Scientist: The binder covers a mostly helical surface of a chemotaxis protein, where exposed hydrophobic side chains lie among acidic ones.

The target is: MIPEIEITCGGKYYFINSITVGQYKKYISLMEKNETAQITEAMFFNEKILQELLNNEVPIALIEKIDAIEFLTTIKTVHFIMQNVIMEKMLNVVEVQQIEKEPSAFDEYDRENGYEDDLEEDEDNRWKTCGEIIDRIVKIAIRILKNSYSQCMKEDIEELLDYLKFELDTINENQ

The starting minibinder is: MFDFDKIFREVLGLDPDDDEEPVDDDVNESARRTKAKIYEKFGTKEEILEHFEKKARKILKDEDPELVDEFIEFFKKRFGL

How do they meet?

Colleague: Every structure and outcome here is computed, not measured. Binder phenylalanines cover target I39, M43, A68, I69 and L72, while binder K35 and R78 form salt bridges with target D67 and E47.

Scientist: What do the binder edits D24L, D25Y, A31S and L67E do?

Colleague: Predicted binding is greatly improved, and all four carry forward. Binder L67 only rested against target Q38, whereas glutamate also hydrogen-bonds to the target's I39 and T40 backbone and T40 side chain. A carboxylate suits such donors, but binder S31 also gains a bond to target E70's backbone, so neither can claim the credit.

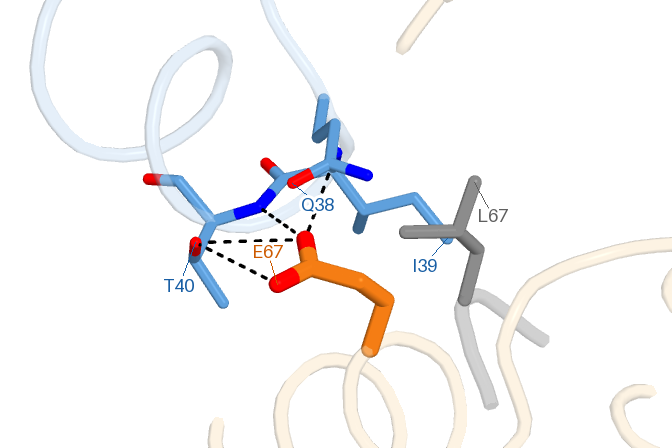
L67E, with the old side chain gray, the new one orange and target Q38, I39 and T40 blue. Dashes in these pictures mark polar contacts in a single prediction; the text counts only contacts that most of the models share.

Scientist: What about F8L, R9Q and R78Y?

Colleague: That candidate is far inferior by the score. It has no reliable placement, so its contacts are unknown. Binder F8 had covered target L72, and tyrosine cannot reproduce R78's salt bridge with target E47, which may matter.

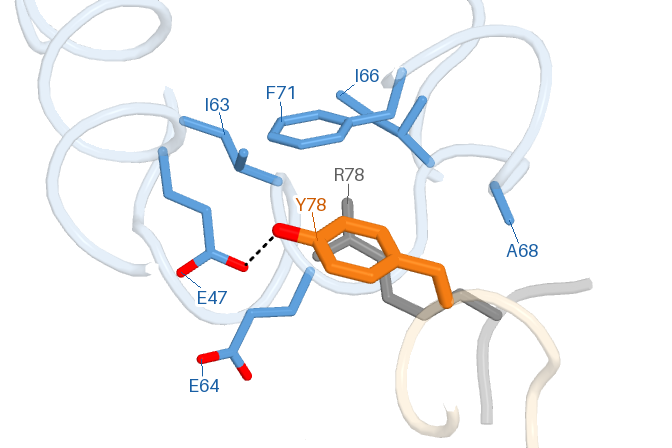
R78Y with target E47, E64 and A68.

Scientist: And V27P, N28K and T34I?

Colleague: They are predicted to be helpful and join the best design so far. Binder K28 exchanges asparagine's hydrogen bond to target E6 for one to target T8 and a salt bridge with target E70, plausibly suiting this acidic patch. Binder P27 adds a backbone hydrogen bond to target T73, and I34 stays against target I69.

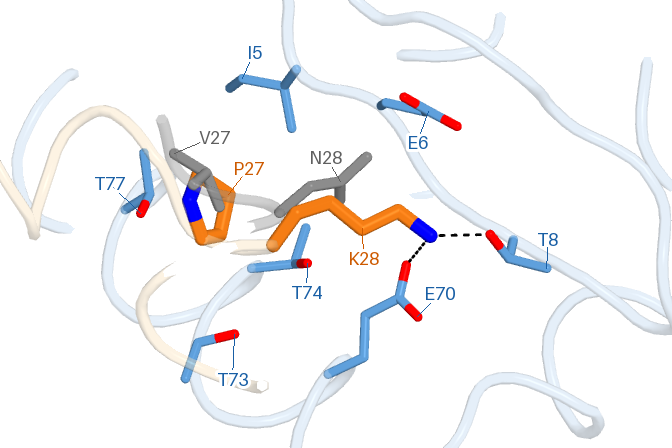
V27P and N28K with target E6, T8, E70 and T73.

Scientist: How do K28L, L60M, F71I and F75P fare?

Colleague: Predicted binding is sharply reduced. The binder shifts, and its L28 leaves the acidic patch for target P3 and F80. Proline at binder position 75 nearly loses target A68 and may disturb its own helix.

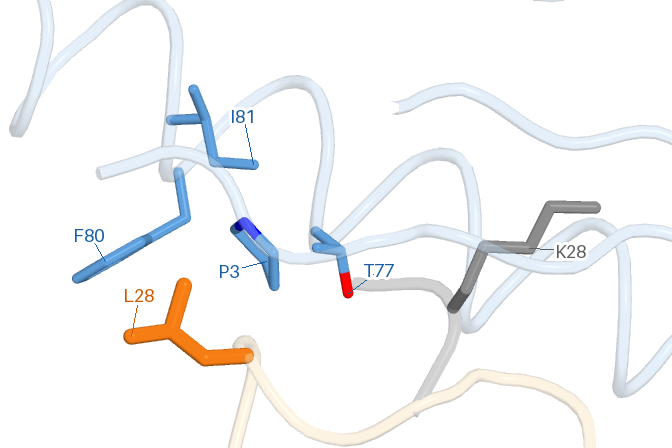
K28L with target P3 and F80, the old binder laid onto the new pose.

Scientist: What happens with F2L, F4R, I34V and E70S?

Colleague: They are predicted to be very harmful, and no dependable arrangement emerges. Binder F4 had sat against target A42, M43 and L72, a nonpolar patch that probably accommodates arginine's charge poorly.

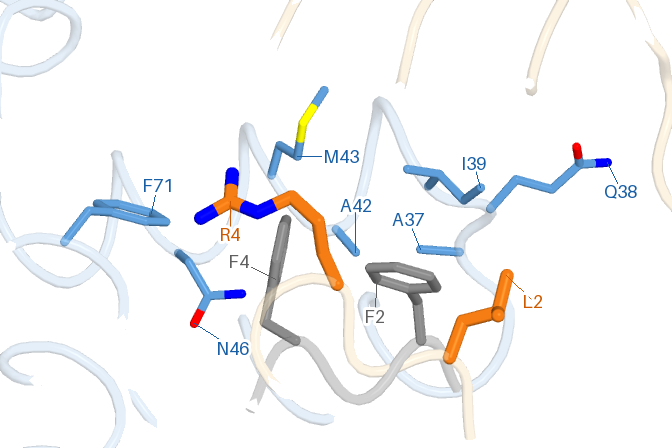
F4R and F2L with target I39, A42 and M43, the variant laid onto the earlier pose.

Scientist: And E21A, P27I, E67Y and F75L?

Colleague: The result is much inferior by the score. In a shifted pose, binder I27 loses proline's hold on target T73, T74 and T77. Binder Y67 still touches target I39, but without glutamate's hydrogen bonds.

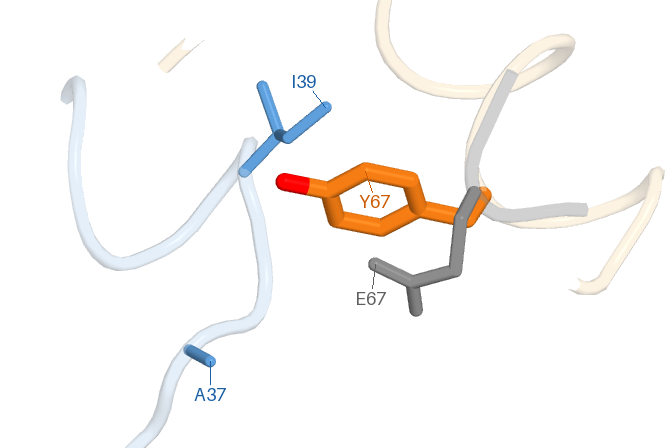
E67Y with target A37 and I39, the old binder laid onto the new pose.

Scientist: What comes of D64E, F74Y and R78L?

Colleague: Predicted binding is reduced. Binder L78 reaches target I69 but gives up the salt bridge to target E47 and bonds to the target backbone. Binder Y74 also loses target F71, so the cost may be shared.

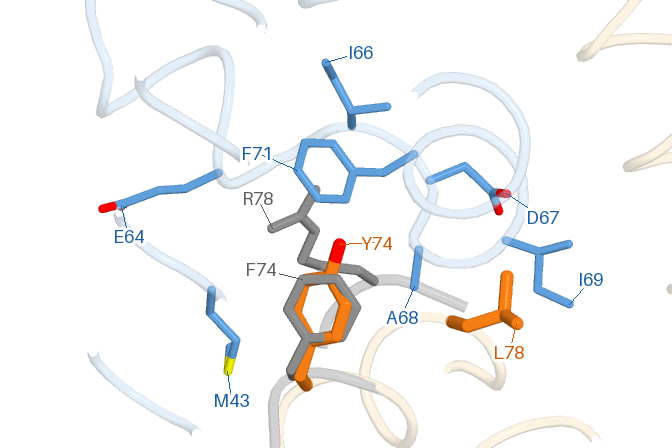
R78L and F74Y with target M43, A68, I69 and F71.

Scientist: How about D5Y, S30Q, F79V and G80N?

Colleague: This candidate is superior by the score and becomes the best design so far. Binder Y5 forfeits aspartate's salt bridge with target K76 but spreads across target L72, T73 and K76, while binder Q30 hydrogen-bonds to that lysine. Broader packing with a neutral partner may repay the lost charge pair. Binder V79 and N80 preserve their predecessors' contacts.

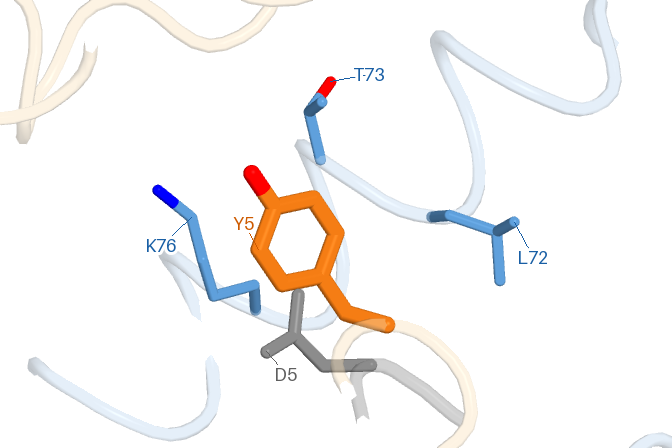
D5Y with target L72, T73 and K76.

Scientist: What do F2L, S31R, E67L and F75W do to that design?

Colleague: They are predicted to be strongly harmful. Binder R31 gains a salt bridge with target E70, and W75 reaches target F71 and L72. However, the pose moves, binder L2 leaves target Q38 and I39, and binder L67 lacks glutamate's hydrogen bonds. Those losses apparently outweigh the gains.

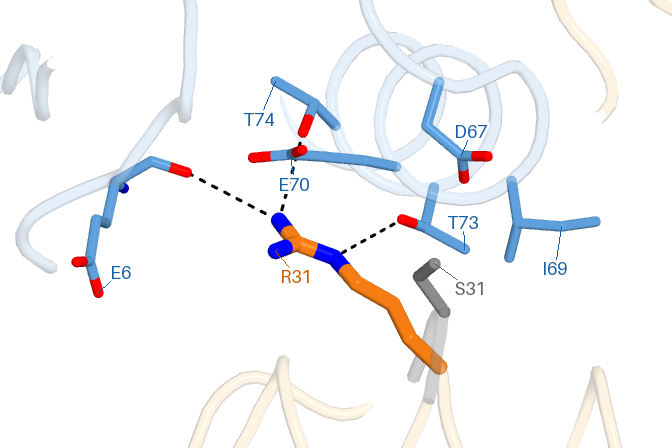
S31R with target E6, I69 and E70.

Scientist: And S31Y, L60P, F75Y and R78L?

Colleague: Predicted binding is greatly reduced. Binder Y31 adds contact with target D67, but Y75 loses target I69, and L78 merely grazes target A68, with no salt bridge. Proline may also strain the binder's fourth helix.

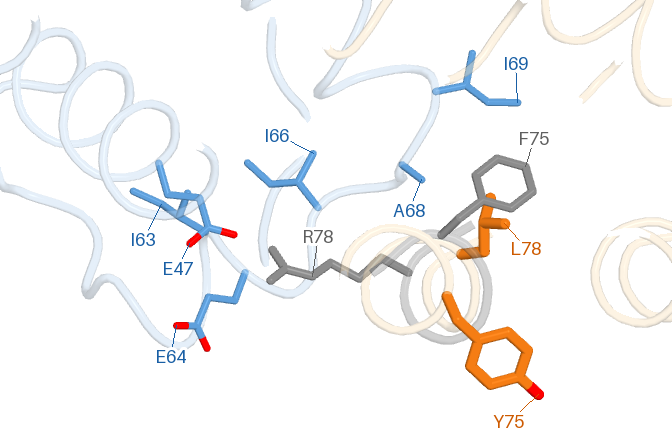
R78L and F75Y with target E47, A68 and I69.

Scientist: What about F4A, I34M, E67V and E70R?

Colleague: By the score, they are far inferior. Alanine at binder position 4 seems too small to replace the ring against target I39, A42 and M43. Binder V67 also drops the hydrogen bonds to target I39 and T40.

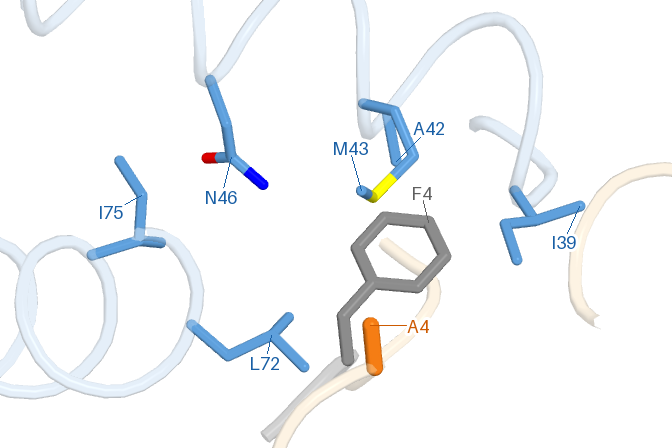
F4A with target I39, A42 and M43.

Scientist: How do Y25F, K35N, I38L and L60W compare?

Colleague: They are predicted to be very harmful. Binder F25 keeps tyrosine's contacts with target P3, F80 and I81. A likelier cause is binder N35, which loses lysine's salt bridge with target D67, though bulky W60, away from the target, could upset the binder's fold.

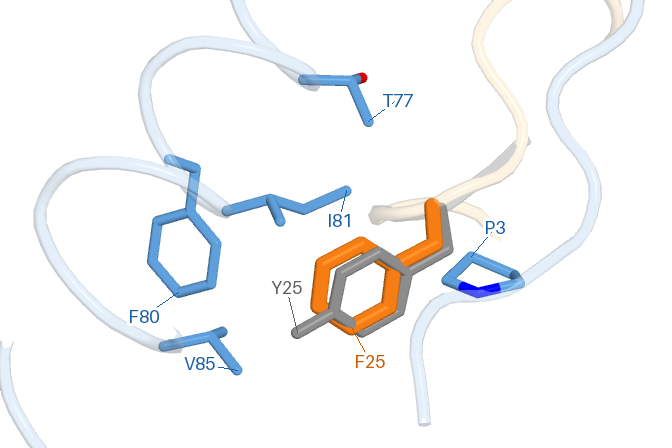
Y25F with target P3, F80 and I81.

Scientist: And F8H, K28R and V79I?

Colleague: Predicted binding is much reduced. Binder R28 retains the salt bridge to target E6 but loses target T8 and E70, so charge alone may not suffice. Binder H8 gains a hydrogen bond to target T73, yet leaves target I69 and puts a polar ring against target L72.

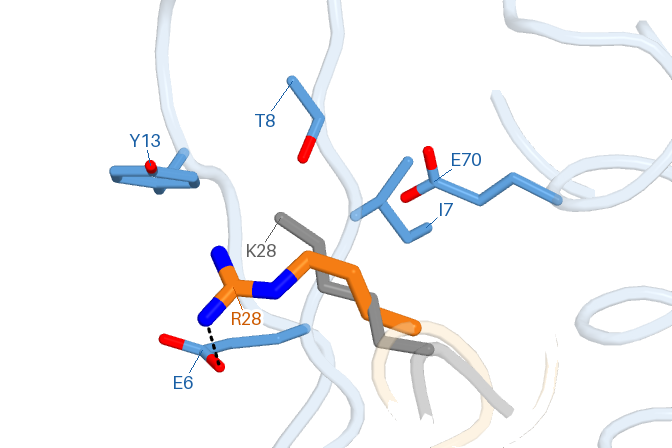
K28R with target E6, T8, Y13 and E70.

Scientist: What follows from K28D, S31L, I34V and E67L?

Colleague: The candidate is far inferior by the score. Binder D28 puts negative charge beside target E6, presumably turning attraction into repulsion. Binder L67 loses glutamate's hydrogen bonds, and the shorter V34 only brushes target I69.

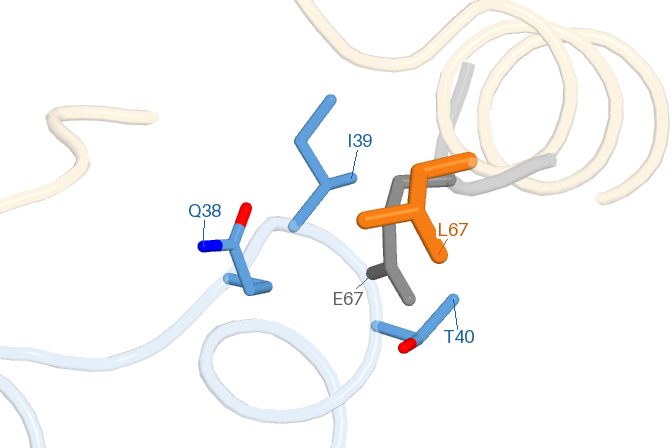
E67L with target Q38, I39 and T40.

Scientist: How about F2Y, E67Y and F71S?

Colleague: Together they are predicted to be highly harmful. The binder repositions, its Y67 keeping a hydrogen bond to target I39 but none to target T40. Binder Y2 makes only glancing contact where phenylalanine covered target Q38 and I39.

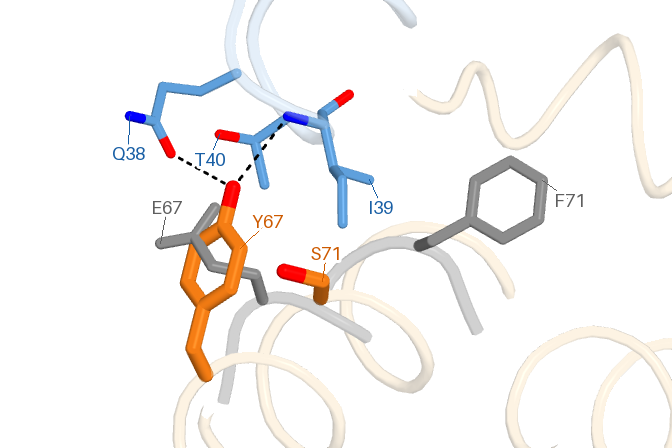
E67Y and F71S with target Q38, I39 and T40, the old binder laid onto the new pose.

Scientist: And Q30M, L60A and N80Q?

Colleague: Predicted binding is reduced. Binder M30 stays against target T73 but lacks the amide that bonded to target K76, and binder A60 loses a faint contact with target I39. A new bond from binder Q80 to target K65's backbone apparently cannot compensate.

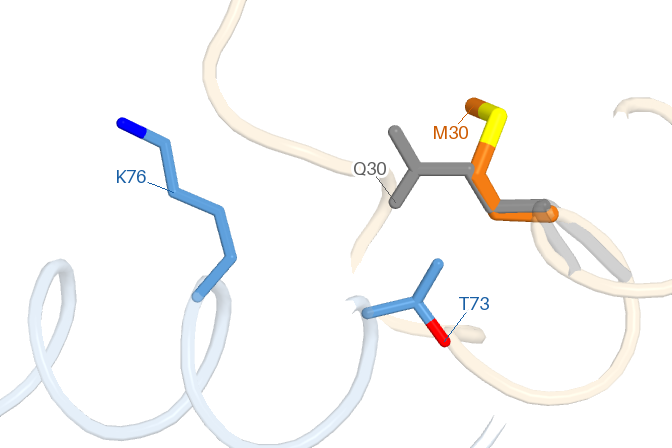
Q30M with target T73 and K76.

Scientist: What do F2N, F4M and F71V give?

Colleague: The result is inferior by the score. Binder N2 largely loses target Q38 and I39. Binder M4 still covers target I39 and M43, and V71 settles against target I39, so the retained hydrophobic packing may limit the damage.

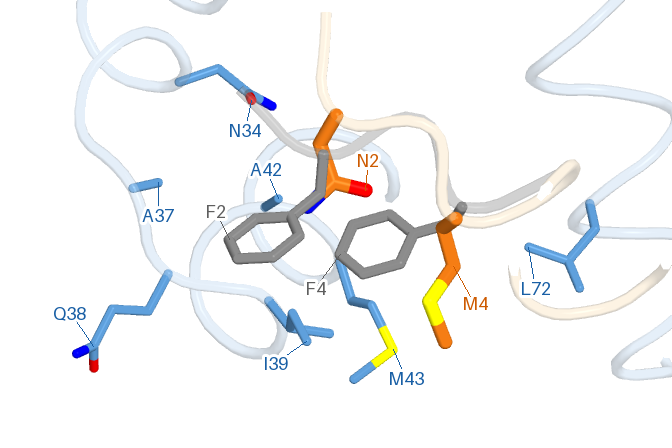
F4M and F2N with target Q38, I39, M43 and L72.

Scientist: Which design is best overall?

Colleague: The one carrying D5Y, D24L, D25Y, V27P, N28K, S30Q, A31S, T34I, L67E, F79V and G80N. Its predicted binding is greatly improved over the start, and its interface is modelled with confidence.

Its sequence is: MFDFYKIFREVLGLDPDDDEEPVLYDPKEQSRRIKAKIYEKFGTKEEILEHFEKKARKILKDEDPEEVDEFIEFFKKRVNL

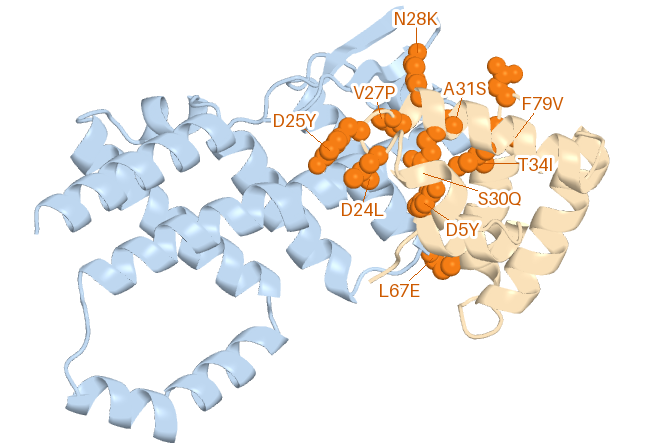
The final complex, with the target pale blue, the binder pale orange and side chains that differ from the start as orange spheres.

Scientist: So what does this target want from a binder?

Colleague: The edits came in groups, so individual preferences are inferences. The predictions favor a hydrophobic centre, with phenylalanines at binder positions 2, 4, 8, 74 and 75 covering target I39, M43, I69 and L72. Binder Y5, P27 and I34 extend that cover along the target helix bearing T73, and binder L24 and Y25 reach target F80.

Around it, they favor well-matched polar side chains: binder E67 for the target backbone at I39 and T40, binder K28 for target E6, T8 and E70, and binder Q30 for target K76. Binder K35 and R78 supply positive charge for target D67 and E47.

They disfavor shrinking the central aromatics or making them polar, placing an acid beside target E6, putting proline at binder positions 60 or 75, and exchanging the polar anchors for hydrophobic bulk.